# Varying an antibody against a bacterial glutathione S-transferase

The target is a glutathione S-transferase from Pseudomonadota. The site is a short loop between two strands, together with neighbouring helices and the start of the chain.

Target sequence: MITFYTYPGPNSRKAQIMLEESGEAYETRTVDITKGEQFDPAYLRISPNNKIPAIVDHTPSGDVPVFETAAILIYLAEKTRRLLPAAGPGRIDVMAWLVWGTGGVGGTLPQLHHYADLPERVPGTVERFATEAVRLFNVLERRLKDREYICGDYSIADIPTFCSAAGWLGRVRELSDGKLGETPAIDRWLKAVASRPAVKRVG

The binder is an antibody Fv with a heavy domain (VH) and a light domain (VL).

Starting sequences: VH: QVQLVQSGAEVKKPGASVKVSCKASGYVSIFSSSHWVRQAPGQGLEWMGRISIFTGYTKYAPRLQDRVTMTRDTSTSTVYMELSSLRSEDTAVYYCARGQGEEPMAYWGQGTTVTVSS VL: DVVMTQSPLSLPVTLGQPASISCKSSQSLLDLFGNNLLHWFQQRPGQSPRRLIYKASNRASGVPDRFSGSGSGTDFTLKISRVEAEDVGVYYCMQDFFEPLTFGQGTRLEIK

Modelled complex:
């Protein structure tokens, strides 16, 4: 049994899709970040970075707390032997694209969103992050040109980037003044991932 | 240096309840689980259930789930096992055991004898 | 429930001689990461059980090197290379792969 510590938002969606893909039984506990509950001493013992999401796996030998979206995805994939190769170059390929999606895409888009939504624009900020976002989505478009999923087969590498692209691809196109052009491979991939039962269950 | 100290022996009548305590001293991870295991006279070991210390998550043996309750008090490092609707076949020594690292039952209490007789 | 079957149930041994205890599981205890979720405990006369071997083959802290565990899947063995007087007691295997957790019936080791 897994306890899923969450609050509605894009990072929680990534972890919840993996929980549904894994087939693991879980219950949800809300950590209300609008009330500062992520700073509660009890929660900090599970998630020392004071962010959602986090999980606790209630094993017979003890609780296993896991924080960071990528670590949660890796933990669940290893536990269930799903969506991550056990060994070899294929495993490293999935890990690289997972980190690329959580660190690169996931590190860039929140900054772009923040500066784009300021009442007064800080010179150079939106342009800097929009340029990097365009570069990242062009990398993704090229990667998907001859692949159904980022690493061939559907994997934990697809989940974080899917959530980011589904939420932000159009906004990046607007904020880049059309420098991000047509993305037919991303568009096809978005439909494929969105059609999965686990993704539909999360919404 | 981890020690588990249980409450003293109990004599109960059929239909009563018993609550056994188990206090930990020394360092034990807050993410460990505490198990309860009983041993009827001359018999082997029977797992009753477990409680996660920090979260309070419980899992009970299906044969006992309607009669057993496990709780913890994190401020005193103590776990409790309560068994209700006692029967003569519940006469046993009741052990707490605590997980550590990869070991589900790394440390064991001294045992608590519960005798159920009319 | 997973049934754990130990043999022999009674094991008289001459001091200094080896002893071997078998534990068989009704289902495989080998997880997908290559761990066998099978553990051994020792219960000396009048005492609580204590840890001996975890995950089939790993000696718990403070356990003498004359104790060893082996096996995989459904078949497991506890060995004592040279039995000492302090080894008298009952030995239990236990699995924690499936819930409820289940123990073997115990093997009573005695000095003859």

Numbering runs sequentially along each chain, not by an antibody scheme. All structures and binding effects here are computed rather than measured, and may be mistaken. Each candidate is built on the current lead, the best design so far.

## 1. VL E99D

VL Glu99, in CDR-L3, only grazes target Pro60 in the site's central loop. The binder bearing E99D is predicted to stick better than the starting design, and becomes the current lead.

Asp99 rests against Pro60, and VL Asp96 gains packing and a backbone hydrogen bond with target Ser61. VL Phe33 eases off target Glu78, and VH Thr55 loses its hydrogen bond to target Asp63. Aspartate keeps the charge on a shorter side chain, which may let CDR-L3 settle closer.

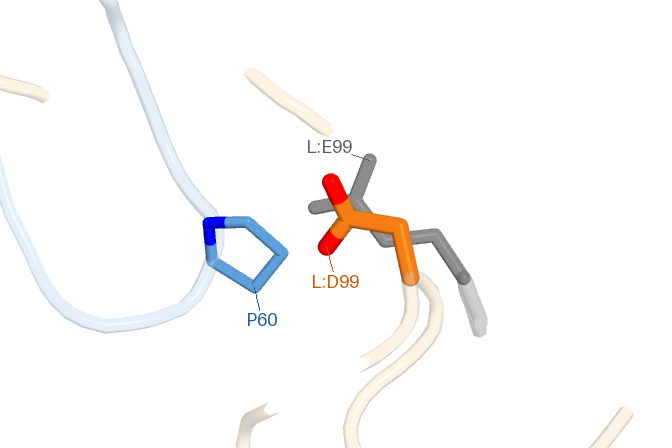
VL E99D beside target Pro60, with the old side chain gray, the new one orange and target residues blue. These views use one predicted model apiece and draw its polar contacts as dashes; the discussion ignores those that don't recur across predictions.

## 2. VH F31H

VH Phe31, in CDR-H1, lies against target Arg45, Ile46, Asp63 and Pro65, and bonds backbone to backbone with Asp63. In the F31H variant, predicted binding is far weaker than in the current lead.

No reliable bound structure emerges. Histidine is smaller and more polar, so it probably suits the greasy surfaces of Ile46 and Pro65 less well.

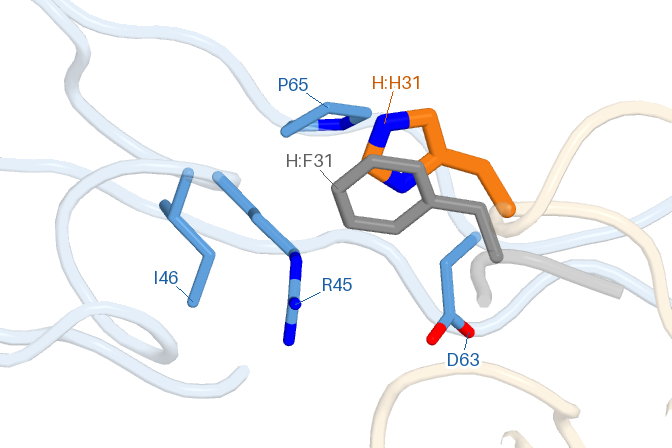
VH F31H with target Arg45, Ile46, Asp63 and Pro65.

## 3. VL F97L

VL Phe97, in CDR-L3, makes only glancing contact with target Pro60. The prediction marks F97L as probably neutral, and the lead keeps phenylalanine.

Leucine is just as peripheral, suggesting that the aromatic ring adds little.

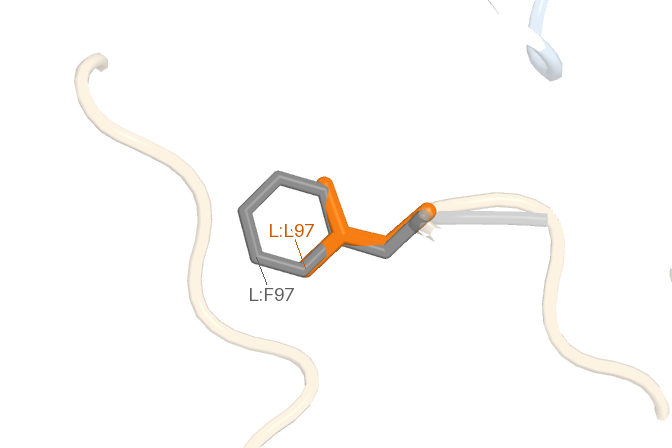
VL F97L, with no target residue near enough to show.

## 4. VH S52H

VH Ser52, in CDR-H2, hydrogen-bonds to target Asp63. The computed verdict on S52H is greatly reduced binding, so serine stays.

The variant cannot be placed on the target with confidence. A small hydroxyl can reach a carboxylate in tight quarters, where a histidine ring may not fit.

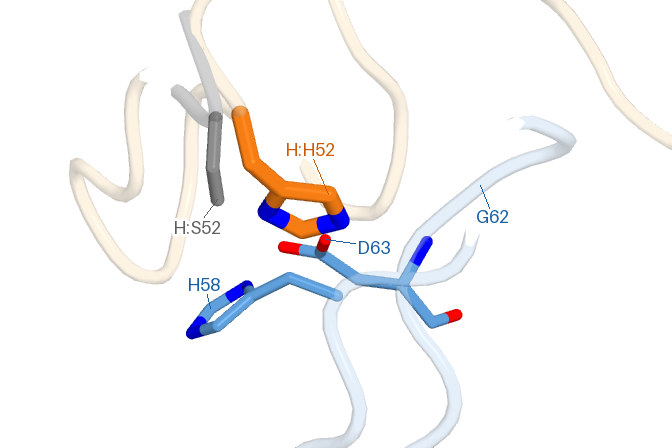
VH S52H laid onto the earlier design's pose, with target His58, Gly62 and Asp63.

## 5. VL L37N

VL Leu37, in CDR-L1, just brushes target Ser61. L37N is predicted to disfavor binding and is dropped.

Its bound arrangement is uncertain, and so faint a contact does not explain the loss. Leucine may help support the antibody's own loops.

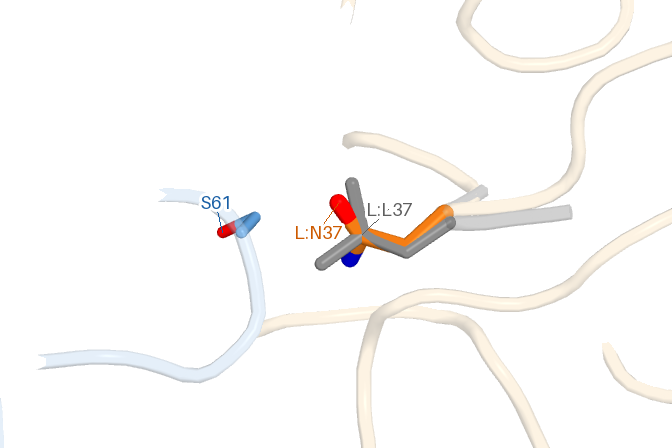
VL L37N near target Ser61.

## 6. VH T55R and VL L32Q

VH Thr55 sits against target His58, while VL Leu32 leans on target Arg81. By prediction, this variant may well bind less tightly than the current lead, and neither mutation is kept.

There is no dependable model of the complex. Arginine could crowd the strand, or glutamine could weaken nonpolar packing, but their effects cannot be separated.

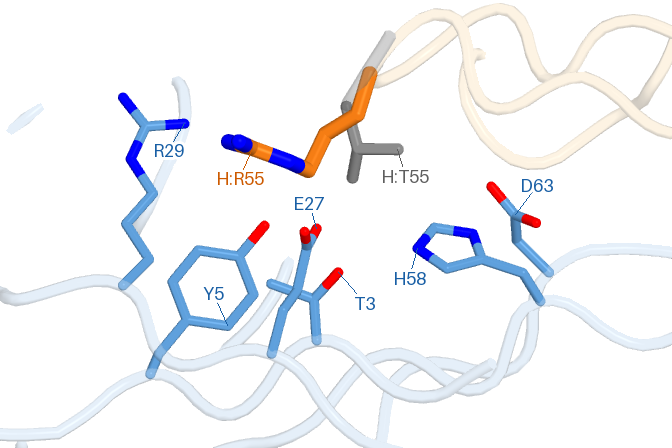
VH T55R with target residues including Tyr5, Glu27, His58 and Asp63.

## 7. VL F97I

VL Phe97, at the fringe of target Pro60, now becomes isoleucine. The binder bearing F97I is expected to stick about as well as the current lead, which stays unchanged.

Isoleucine also only skims Pro60. Three hydrophobic shapes perform alike, so this position seems tolerant.

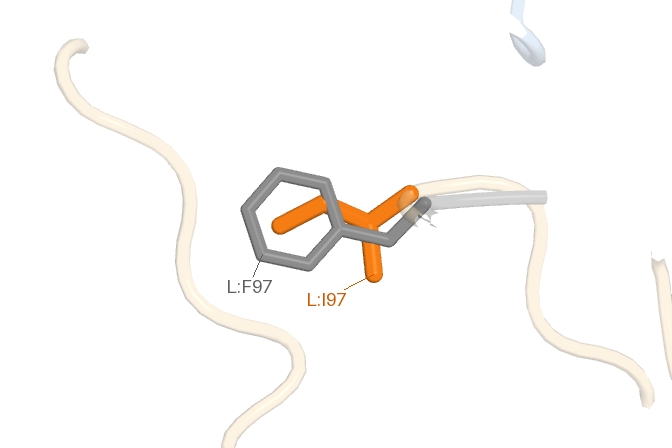
VL F97I, with no target residue close enough to draw.

## 8. VH R50D and VH Y57Q

In CDR-H2, VH Arg50 hydrogen-bonds to the backbone of target His58 and touches Pro60, while VH Tyr57 covers target Met1 and His58. In this double variant, modelled binding is far weaker than in the current lead, so both original residues stay.

No trustworthy placement is found. Aspartate lacks arginine's reach and hydrogen-bond donors, and glutamine lacks tyrosine's broad ring. Either loss, or both, could be responsible.

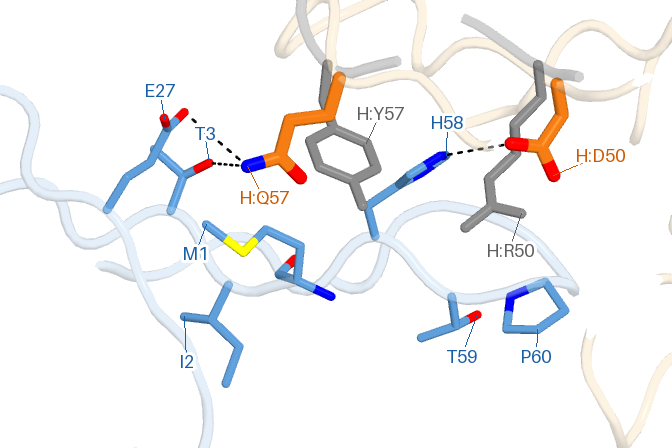
VH R50D and Y57Q with target residues including Met1, His58, Thr59 and Pro60.

## 9. VL D96Q and VL D99M

VL Asp96 touches target Ser61 and shares a backbone hydrogen bond with it, and VL Asp99 meets target Pro60. The prediction for D96Q with D99M reads: probably a much worse binder. The pair is discarded.

The new contacts are unresolved. Both mutations lengthen a side chain and remove a negative charge, which may unsettle CDR-L3, though neither can be blamed individually.

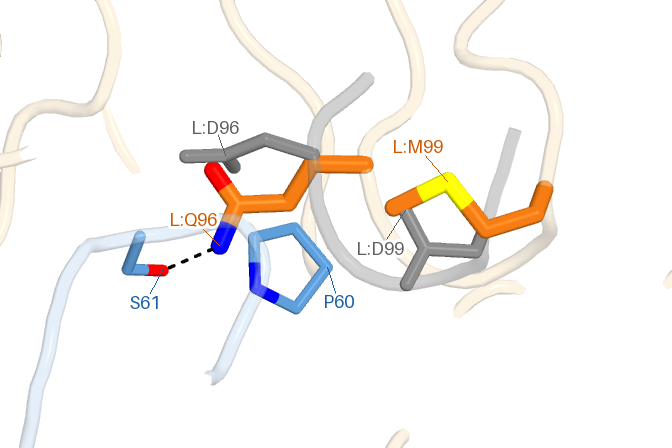
VL D96Q and D99M with target Pro60 and Ser61.

## 10. VH Y57K

VH Tyr57, which lies over target Met1 and His58, now changes by itself. The verdict on Y57K is sharply reduced predicted binding, and the lead retains tyrosine.

The complex is too uncertain to inspect, but flexible, charged lysine probably cannot replace a flat packing surface. Losing this ring may also have mattered in candidate 8.

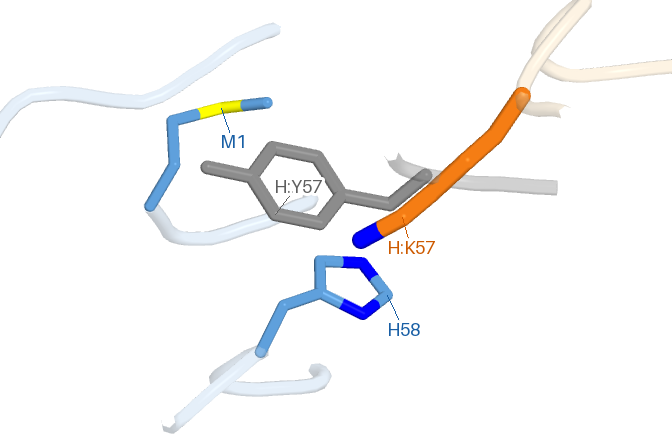
VH Y57K with target Met1 and His58.

## 11. VL F33R

In the current lead, VL Phe33 of CDR-L1 scarcely reaches Glu78 on a target helix. F33R is predicted to favor binding and is carried forward.

Arg33 packs against target Lys79. Elsewhere, VH Ser33 hydrogen-bonds to the backbone of target Thr59, and VH His35 both touches target Pro60 and bonds to its backbone. VH Phe31 lets go of target Ile46, as does VL Asp96 of target Ser61. Arginine may suit this charged patch better than phenylalanine, although no salt bridge appears and the gain could come from the wider rearrangement.

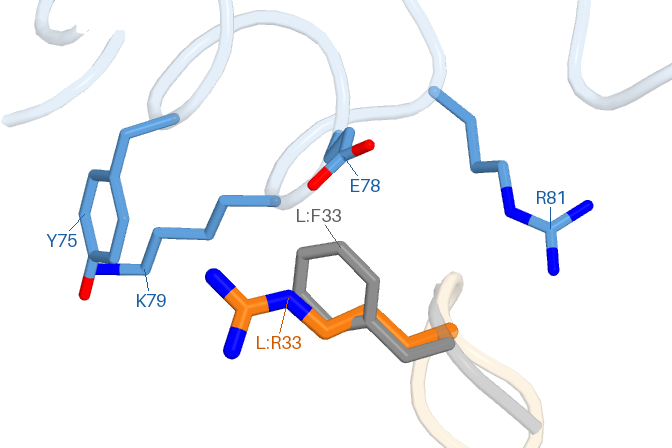
VL F33R, with the old binder laid onto the new pose, beside target Tyr75, Glu78, Lys79 and Arg81.

## 12. VH F31M and VL L32V

VH Phe31 now contacts target Arg45, Asp63 and Pro65, with its backbone bonded to Asp63. VL Leu32 contacts target Thr80 and Arg81, with its backbone bonded to Arg81. Taken together, F31M and L32V may well give tighter binding, according to the prediction, and this candidate becomes the current lead.

Val32 preserves leucine's contacts, while Met31 keeps the backbone bond and the packing on Pro65. VH Ser33 adds a backbone hydrogen bond with target Ser61, VH Phe54 trades target Ala42 for Asp63 and Pro65, and VH Ile30 leaves target Arg45. Less bulky but still nonpolar side chains may let the antibody sit closer to the loop, but neither mutation can take the credit alone.

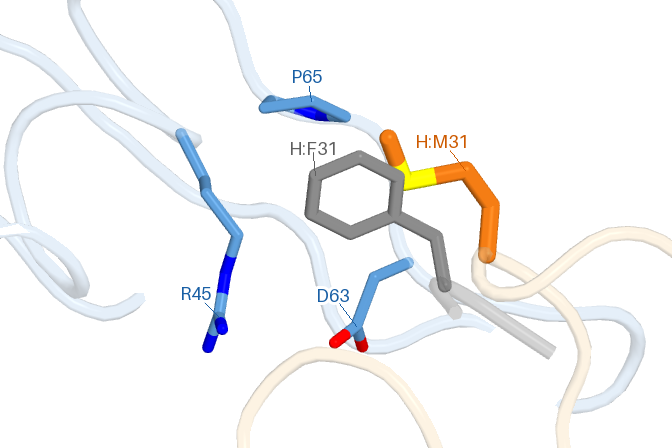
VH F31M with target Arg45, Asp63 and Pro65.

## 13. VH P104Y

VH Pro104, in CDR-H3, rests on target Pro60. The binder bearing P104Y is predicted to stick worse than the current lead, so proline remains.

Tyrosine touches both Pro60 and Ser61 of the target. However, hydrogen bonds disappear between VH Ser33 and target Thr59, VH Gly101 and target Ser61, and VL Val32 and target Arg81. The large ring probably nudges the partners out of alignment.

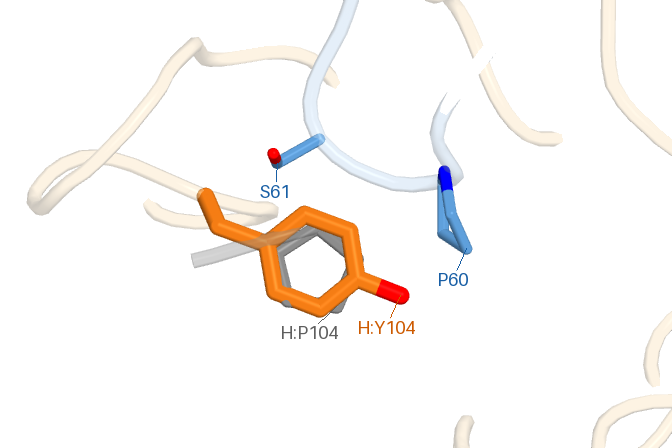
VH P104Y with target Pro60 and Ser61.

## 14. VH S33I

VH Ser33, in CDR-H1, hydrogen-bonds to the target backbone at Thr59 and Ser61. In the S33I variant, computed binding is far weaker than in the current lead, and the mutation is rejected.

Isoleucine presses on target Pro60 and Gly62 but makes neither bond. VH Arg50 also loses its bond to target His58, and VH Phe54 slips from target Asp63 and Pro65 back to Ala42. A branched hydrocarbon seems a poor substitute for a small hydroxyl here.

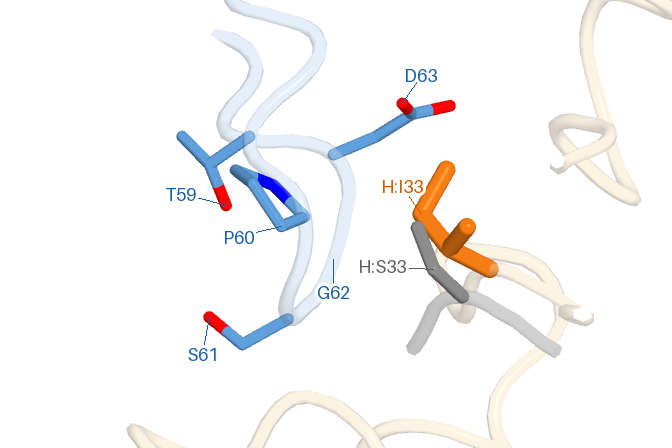
VH S33I with target Thr59 through Asp63.

## 15. VH S33I and VH R50W

In the lead, VH Ser33 bonds to the backbone of target Thr59 and Ser61, while VH Arg50 bonds to that of target His58 and touches Pro60. The prediction labels S33I with R50W as probably a worse binder, and the lead stands.

Ile33 touches target Gly62, and Trp50 spreads over target His58, Thr59 and Pro60, without the original hydrogen bonds. VH Thr55 also loses its backbone bond to target Asp63. The setback is smaller than with S33I alone, so tryptophan's broad face may partly compensate.

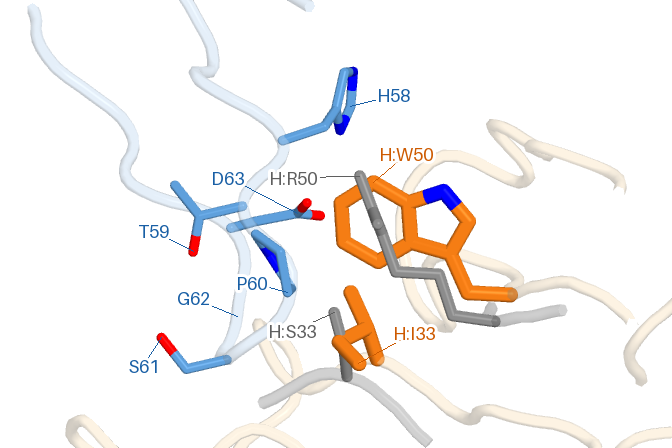
VH S33I and R50W with target His58 through Asp63.

## What this target wants from a binder

The best design is candidate 12, carrying VH F31M with VL L32V, F33R and E99D. It is predicted to bind far better than the start, with moderate confidence in the modelled interface.

Final sequences: VH: QVQLVQSGAEVKKPGASVKVSCKASGYVSIMSSSHWVRQAPGQGLEWMGRISIFTGYTKYAPRLQDRVTMTRDTSTSTVYMELSSLRSEDTAVYYCARGQGEEPMAYWGQGTTVTVSS VL: DVVMTQSPLSLPVTLGQPASISCKSSQSLLDVRGNNLLHWFQQRPGQSPRRLIYKASNRASGVPDRFSGSGSGTDFTLKISRVEAEDVGVYYCMQDFFDPLTFGQGTRLEIK

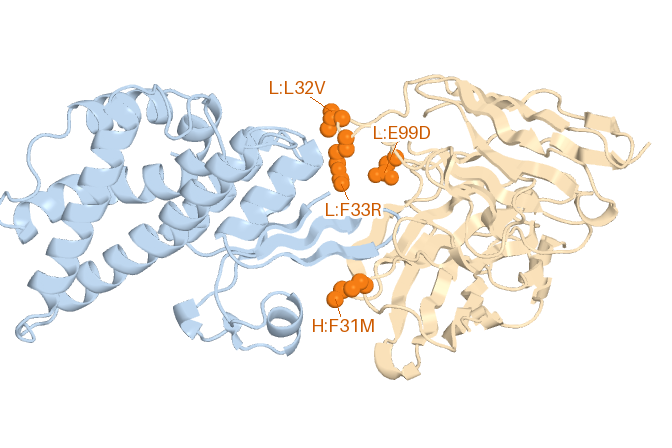
The final complex, with the target pale blue, the binder pale orange and side chains that differ from the start as orange spheres.

The predictions favor a close, hydrogen-bonded fit around target His58 through Asp63. Small hydroxyl side chains suit VH 33 and 52, while VH His35 and Arg50 bond to the target backbone and join compact VH Pro104 around target Pro60. Beside this core, the favored design uses aromatic packing at VH 54 and 57, threonine at VH 55 and a nonpolar residue at VH 31.

In VL, the predictions favor short aspartates at 96 and 99, arginine at 33 and leucine at 37. Valine fits at 32, and 97 accepts several hydrophobic shapes. The preferences at VH 50 and 55 and VL 32 and 96 are less certain because they rest on paired mutations, and VH 35 and 54 are never varied.

The changes to avoid, on these predictions, are added bulk at VH 33, 52 or 104, histidine at VH 31, and loss of the ring at VH 57. Near the target's loop, extra packing does not appear to repay lost hydrogen bonds.